The target is a toxin from a Rhodospirillaceae bacterium.

Target sequence: MPKFSLSKQAKSDVLNIARYTLDQFGVKQARSYHNDMDECFMGLSENPKLGKCIDYIRKGYRQYNHKSHIIFYKIEEPGIFIIRVLHKSADVLLHL

Starting nanobody binder, numbered sequentially along the chain: QVQLVESGGGLVQPGGSLRLSCAASGSIDDLVYQGWYRQAPGEQRESVASMYGNSNINYADSVKGRFTISRDNAKNTVALQMNSLKPEDTAVYYCHAITVTYTGFDEYWGQGTQVTVSS

Structure prediction before any mutation:
């Protein structure tokens, strides 16, 4: 089964997104967004080359747009290693 | 795991007041929501009042202006002050809490406390 794992910072990113979404939009939307993101992580683990290569920022990194966020990851067999999940408006160079 | 302990239910006359309390204990560091639901006989459980984070408070239309939710962060306790009670407020009231981690949402419910508004 394809697998994904999260860096320490990516775990914090996902937690903060869930808390923000819960606070701003309520439980139903927060759960839905979290589930959608988890499905997105699994989909990327099954097809790791879906994300765009961003070697010009960090060698071996890929990015994938998911709604309001950008998922940054590396391919690590048998799946992916998720490095960060940043809001699309965030300064990538500052946080990556 | 989170444990929720409710108190304060009882029998009261119409127009009266009750104060419900819900204390949360256990693995509460990830606790970001506490609220109250109620269920009358033959009805579906409905949201009454909720507090998300430290500042986002919501009430059901049927209780606005009569019920007030508040939080004591030092005791991890959420209270529901119920004023101007009506017979239609008669229900079992449940404390509801949510923890959030990077792996998901976990929901917790108290055992419920009976509120009866009757002459």
């Amino acid at each position: 089964m394809p697998k994904f794992s999260l860096s320490k910072q990516a775990k914090s990113d996902v937690l903060n997104i869930a808390r923000y979404t819960l606070d701003q939009f309520g439980v139903k939307q927060a759960r839905s967004y979290h589930n959608d993101m988890d499905e997105c992580f699994m989909g990327l683990s099954e097809n790791p080359k879906l994300g765009k290569c961003i070697d010009y920022i960090r060698k071996g990194y890929r990015q994938y747009n998911h709604k309001s966020h950008i998922i940054f990851y590396k391919i690590e067999e048998p799946g992916i290693f998720i490095i960060r999940v940043l809001h699309k408006s965030a300064d990538v160079l500052l946080h990556l | 795991q989170v444990q929720l302990v409710e108190s304060g239910g009882g029998l009261v006359q119409p127009g009266g007041s009750l104060r419900l309390s819900c204390a949360a204990s256990g693995s509460i560091d990830d606790l970001v929501y506490q609220g109250w639901y109620r269920q009358a006989p033959g009805e579906q459980r409905e949201s009454v009042a909720s507090m998300y984070g430290n500042s986002n408070i919501n009430y059901a239309d049927s209780v606005k202006g009569r019920f007030t939710i508040s939080r004591d962060n030092a005791k991890n306790t959420v209270a529901l002050q119920m004023n101007s009670l009506k017979p239609e407020d008669t229900a079992v009231y449940y404390c509801h809490a949510i923890t959030v981690t990077y792996t998901g949402f976990d929901e917790y419910w108290g055992q419920g406390t009976q509120v009866t508004v009757s002459s």

Structures and effects on binding are all computed, reflecting how a prediction model judges the interface rather than any measurement.

## Gly104 and Phe105

Do glutamate in place of Gly104 and glycine in place of Phe105 leave binding intact? In the binder's CDR3, Gly104's backbone hydrogen-bonds to the target's His34, while Phe105 packs against Ala18, Ala30, Arg31 and His34.

No, predicted binding suffers badly, and the mutant has no reliable placement. Removing a ring that spans four target residues is a plausible cause, though the glutamate may contribute.

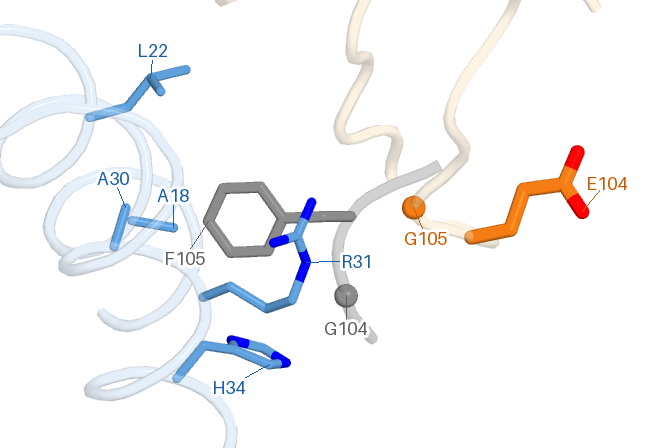
Glu104 and Gly105 overlaid on the earlier pose near the target's Ala30, Arg31 and His34, with old side chains gray, new ones orange and target residues blue. Only one of the repeated predictions is pictured each time, with dashes for its possible hydrogen bonds; a bond that most other predictions lack is treated as absent in the text.

## Asp30 and Tyr102

Can you tell whether arginine in place of Asp30 and phenylalanine in place of Tyr102 damage the interface? Asp30, in CDR1, makes no lasting contact; Tyr102 rests on the target's Lys11 and Val14.

Yes, binding likely suffers. The pose becomes uncertain, so contacts cannot distinguish the charge reversal from the lost hydroxyl.

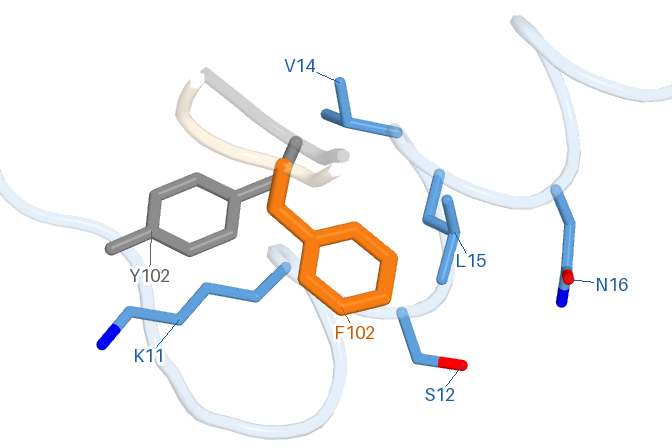
Phe102 overlaid on the earlier pose near the target's Lys11 and Val14.

## Tyr52 and Ile98

Do phenylalanine in place of Tyr52 and leucine in place of Ile98 impair binding? Tyr52, in CDR2, grazes the target's Asp23, and Ile98, in CDR3, packs against Val27.

Yes, predicted binding is impaired. Both mutations look conservative, yet no dependable pose emerges to explain the loss.

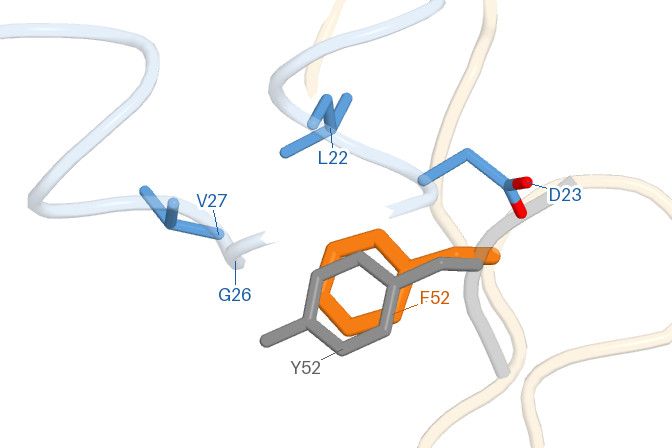
Phe52 near the target's Leu22 and Asp23.

## Tyr33 and Asn56

Is binding preserved with leucine in place of Tyr33 and serine in place of Asn56? Tyr33 lies against the target's Leu22 and Val27, while Asn56 brushes Asp23.

Yes, and it is predicted to improve, making this mutant the current lead. Leu33 keeps only Leu22, and Ser56 still brushes Asp23. Smaller side chains may settle more comfortably, but the contacts show no obvious gain.

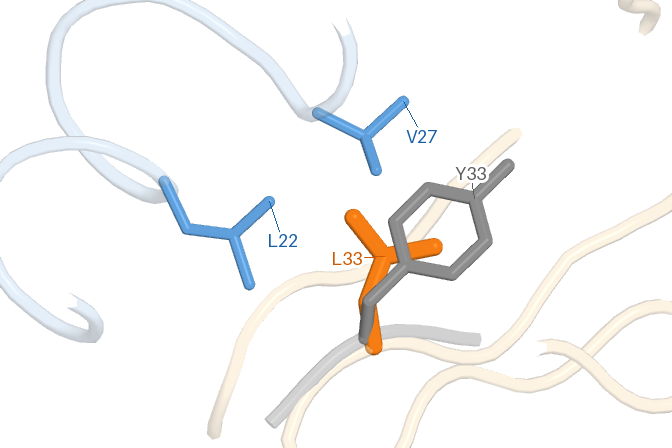
Leu33 beside the target's Leu22 and Val27.

## Thr101 and Gly104

Would you expect isoleucine in place of Thr101 and lysine in place of Gly104 to damage the interface? Thr101 skims the target's Leu15, and Gly104 has its backbone bond to His34.

No, binding likely holds, and the current lead stays. Neither new residue makes steady contact, and Phe105 loses a backbone bond to the target's Arg31. Perhaps in compensation, Val32 reaches the target's Leu15, while Thr103 packs on Met37 and hydrogen-bonds to Asp38.

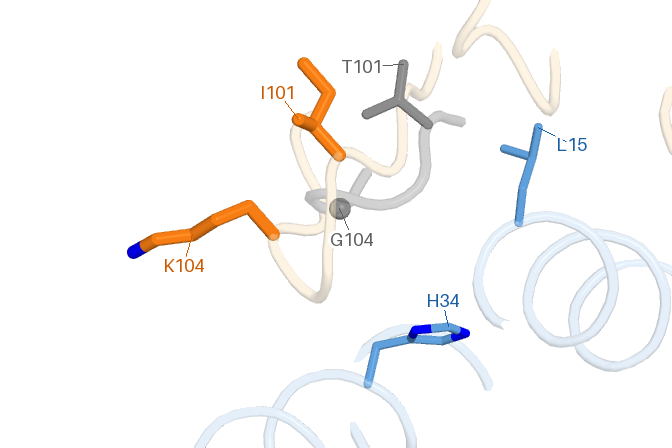
Ile101 and Lys104 near the target's Leu15 and His34.

## Val32

Does methionine in place of Val32 impair binding? In the current lead, this CDR1 valine only just reaches the target's Leu22.

No, it improves predicted binding and is carried forward. Met32 packs against the target's Leu15, Ala18, Arg19 and Leu22, although Val100 gives up Ala18. Its longer, flexible, nonpolar chain probably fills space along the helix that valine leaves open.

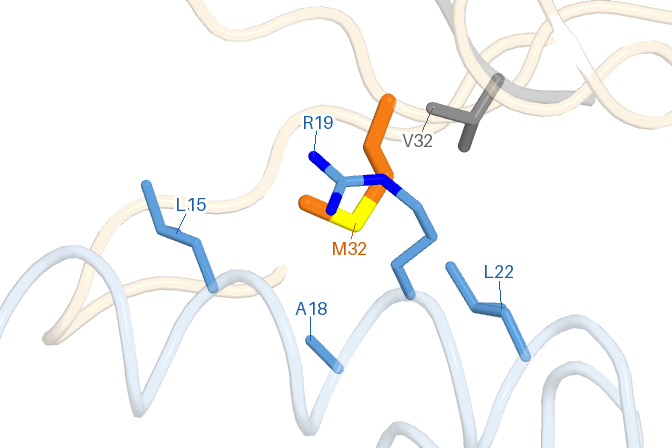
Met32 with the target's Leu15, Ala18, Arg19 and Leu22.

## Val100 and Tyr102

Do methionine in place of Val100 and leucine in place of Tyr102 leave binding intact? Val100 sits on the target's Leu15, and Tyr102 covers Leu6, Lys11 and Val14.

No, predicted binding falls sharply, with no trustworthy pose. Both replacements are hydrophobic, which suggests that shape matters at one or both positions.

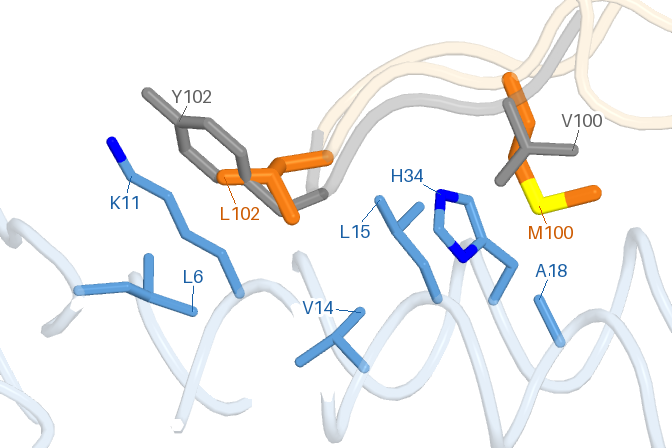
Met100 and Leu102 near the target's Leu6, Lys11, Val14 and Leu15.

## Val100 alone

Can you say whether asparagine in place of Val100, the residue against the target's Leu15, damages the interface?

Yes, binding likely suffers severely, and the pose is again uncertain. An amide is probably costly to bury against leucine. Together with the methionine mutant, this suggests a need for something compact and nonpolar.

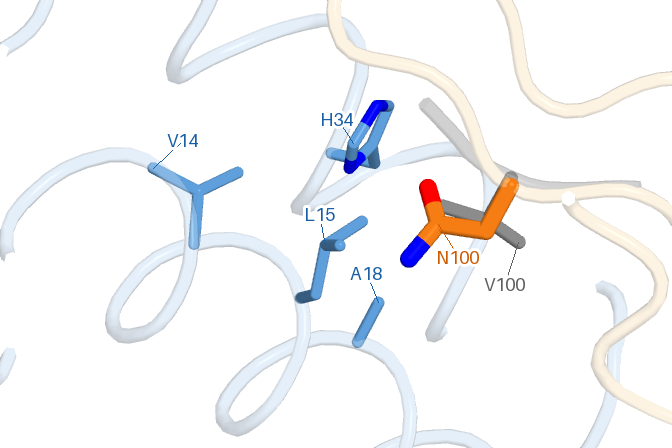
Asn100 overlaid on the earlier pose near the target's Leu15 and Ala18.

## Ser56 and Ile98

Do proline in place of Ser56 and leucine in place of Ile98 impair binding? Ser56 now hydrogen-bonds to the target's Asp23, and Ile98 meets Val27.

Yes, predicted binding is greatly impaired, leaving no convincing pose. Proline cannot donate that bond and may distort CDR2. Leu98 has now appeared in two weakened mutants, though never alone.

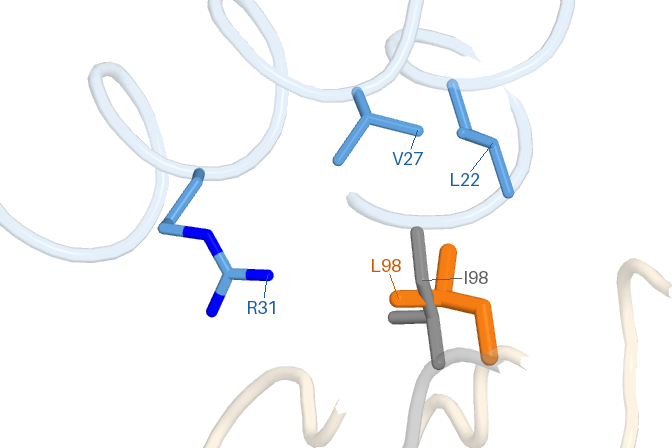
Leu98 near the target's Leu22, Val27 and Arg31.

## Gly104 and Phe105 again

Does binding survive threonine in place of Gly104 and leucine in place of Phe105? Gly104 bonds to the target's His34; Phe105 packs on Leu22, Ala30, Arg31 and His34, with a backbone bond to Arg31.

No, predicted binding weakens. Thr104 merely grazes the target's His34, while Leu105 keeps all the ring's partners; Ile98 gains Leu22 and Thr103 gains Asp38. Leucine may fill the site less fully, or the lost Gly104 bond may matter.

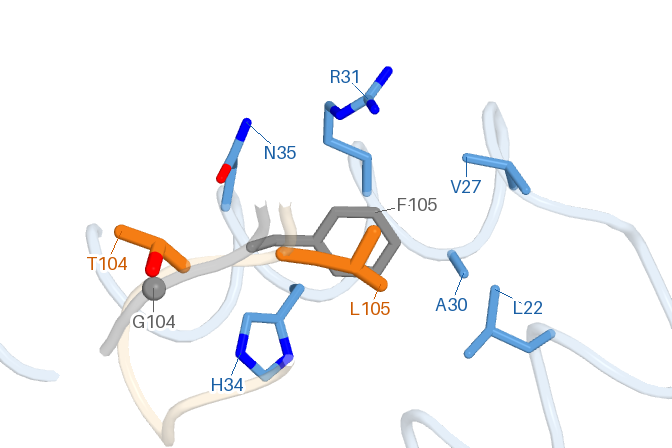
Thr104 and Leu105 near the target's Leu22, Ala30, Arg31 and His34.

## Tyr52 and Thr103

Would leucine in place of Tyr52 and glutamate in place of Thr103 damage the interface? Tyr52 now packs against the target's Leu22 and Asp23, and Thr103 against Phe4.

No, binding likely benefits, and this becomes the current lead. Leu52 adds the target's Arg19, Glu103 only brushes His34, and Gly104 loses its backbone bond. Leucine may fit well along arginine's hydrocarbon stem, but neither mutation is tested alone.

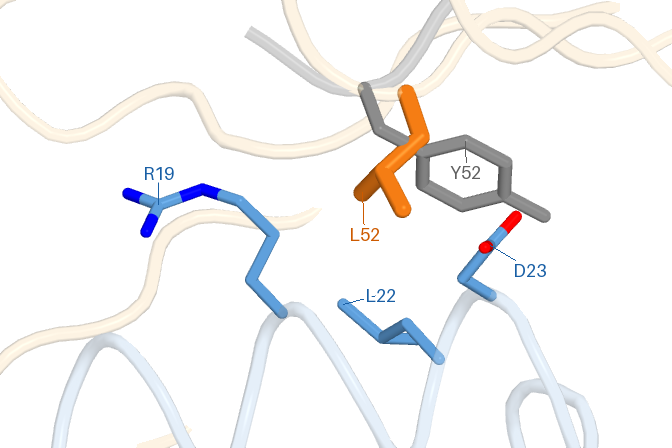
Leu52 with the target's Arg19, Leu22 and Asp23.

## Leu52 and Ser56

Do lysine in place of Leu52 and alanine in place of Ser56 impair binding? Leu52 lies across the target's Arg19, Leu22 and Asp23, and Ser56 bonds to Asp23.

Yes, predicted binding drops steeply and the binder shifts. Lys52 only skims the target's Asp23 and Gln24, and Ala56 loses contact. Met32, Thr101 and Tyr102 each lose an interaction, while Ile98, Val100 and Phe105 gain some packing. Lysine may be repelled by the target's Arg19, and alanine has no hydroxyl to offer Asp23.

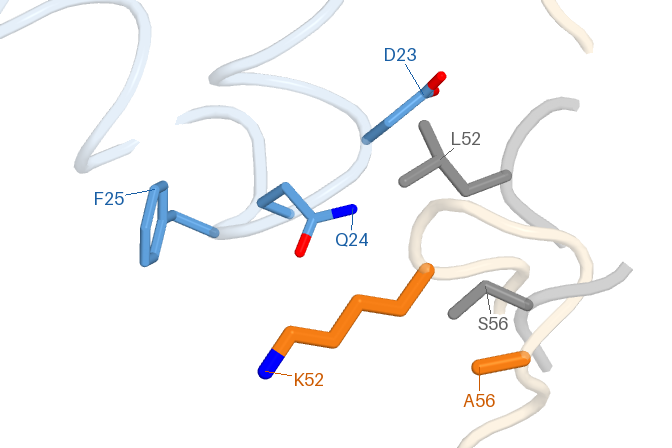
Lys52 and Ala56 near the target's Asp23 and Gln24, with the old binder overlaid on the new pose.

## Gly53 and Gly104

Do aspartate in place of Gly53 and threonine in place of Gly104 leave binding intact? Gly53 has no steady partner, and Gly104 now just grazes the target's His34.

Yes, predicted binding improves, and both join the current lead. Asp53 packs on the target's Arg19 and forms a salt bridge with it, while Asn58 gains a hydrogen bond to Asp23. Since Thr104 still only grazes His34, the charge pair is the likelier explanation, though unproven.

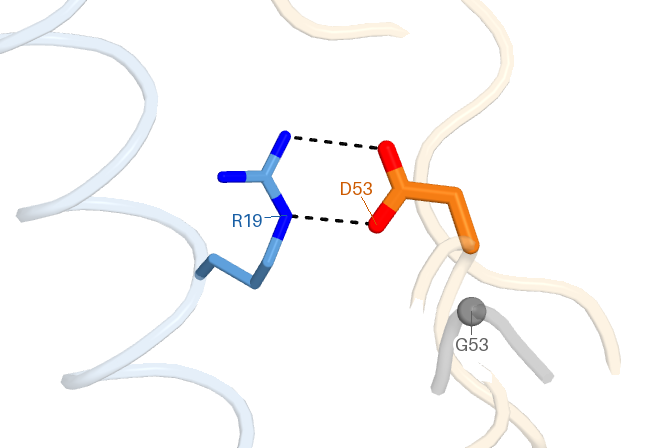
Asp53 beside the target's Arg19.

## Leu52 and Ser56 again

Can you tell whether threonine in place of Leu52 and tyrosine in place of Ser56 damage the interface? Leu52 still covers the target's Arg19, Leu22 and Asp23, with Ser56 bonded to Asp23.

No, binding likely holds, so the current lead remains. Thr52 makes only light contact, but Tyr56 packs on the target's Asp23 and hydrogen-bonds to Gln24, and Asn58 switches to Asp23's backbone. Gains and losses may cancel.

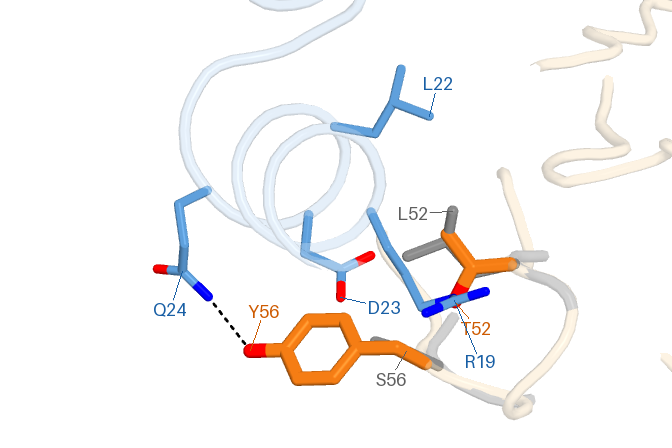
Thr52 and Tyr56 near the target's Arg19, Asp23 and Gln24.

## Asp53 and Phe105

Do glutamate in place of Asp53 and leucine in place of Phe105 impair binding? Asp53 pairs with the target's Arg19, and Phe105 spans Leu22, Ala30, Arg31 and His34.

Yes, binding is predicted to weaken. Glu53 keeps the salt bridge, whereas Leu105 loses the target's Leu22 and the backbone bond to Arg31. Suspicion falls on leucine, as in the earlier Leu105 mutant.

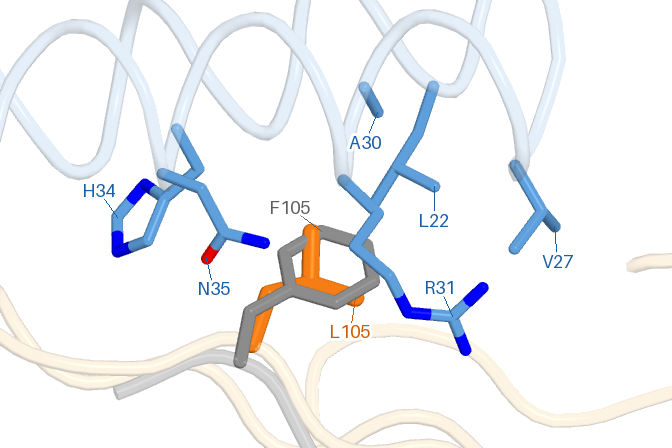
Leu105 near the target's Leu22, Ala30, Arg31 and His34.

## Asn58

Does tyrosine in place of Asn58, which hydrogen-bonds to the target's Asp23, leave binding intact?

Yes, predicted binding is essentially untouched, and the current lead keeps asparagine. Tyr58 makes no lasting contact, so the bond appears dispensable, perhaps because Ser56 also serves that aspartate.

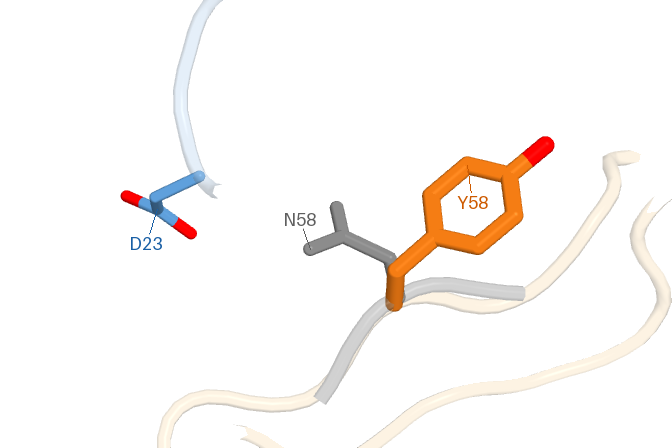
Tyr58 near the target's Asp23.

## Met32 and Phe105

Would tyrosine in place of both Met32 and Phe105 damage the interface? Met32 covers the target's Leu15, Ala18, Arg19 and Leu22; Phe105 covers Leu22, Ala30, Arg31 and His34.

Yes, binding likely suffers heavily. Tyr32 bonds to the target's Asp23 but abandons Leu15 and Ala18, and Tyr105 keeps its packing but loses the backbone bond to Arg31. Although Ile98 gains the target's Leu22, Leu52 loses it and Asp53 loses Arg19. A rigid ring at 32 may push CDR2 aside.

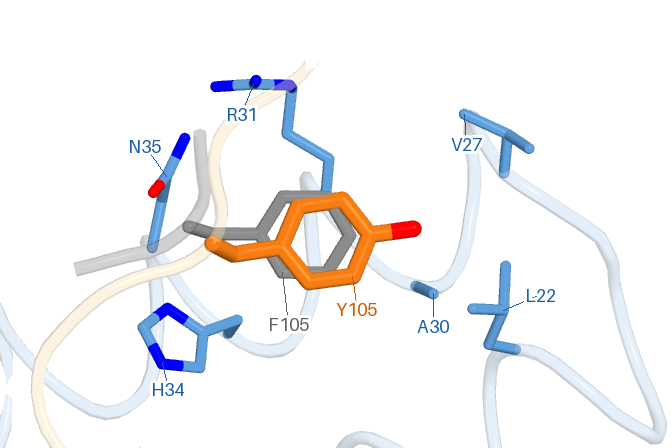
Tyr105 near the target's Leu22, Ala30, Arg31 and His34.

## What this target wants

The best design, predicted to bind far better than the start, carries Met32, Leu33, Leu52, Asp53, Ser56, Glu103 and Thr104.

Final sequence: QVQLVESGGGLVQPGGSLRLSCAASGSIDDLMLQGWYRQAPGEQRESVASMLDNSSINYADSVKGRFTISRDNAKNTVALQMNSLKPEDTAVYYCHAITVTYETFDEYWGQGTQVTVSS

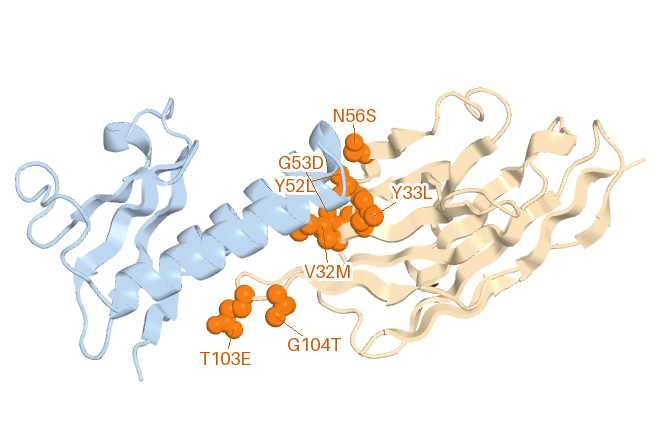
The final complex, with the target pale blue, the binder pale orange and mutated side chains as orange spheres.

The predictions favor closely fitted nonpolar packing on the target's helices: flexible methionine at binder position 32, across Leu15 to Leu22, and compact valine at 100, against Leu15. These two have the most direct support. Paired mutations also favor leucines at 33 and 52 on the target's Leu22, isoleucine at 98 on Val27, tyrosine at 102 over Leu6, Lys11 and Val14, and phenylalanine at 105 against Ala30, Arg31 and His34.

Around this core, they favor an acidic residue at 53 facing the target's Arg19 and a hydrogen-bond donor at 56 near Asp23. The binder's Glu107 forms a salt bridge with the target's Arg31 but is never mutated. Positions 58 and 104 appear more forgiving.

The predictions argue against a polar amide at 100 and, less directly, against replacing Phe105 or Tyr102, or placing a ring at 32, lysine at 52, proline or alanine at 56, or leucine at 98.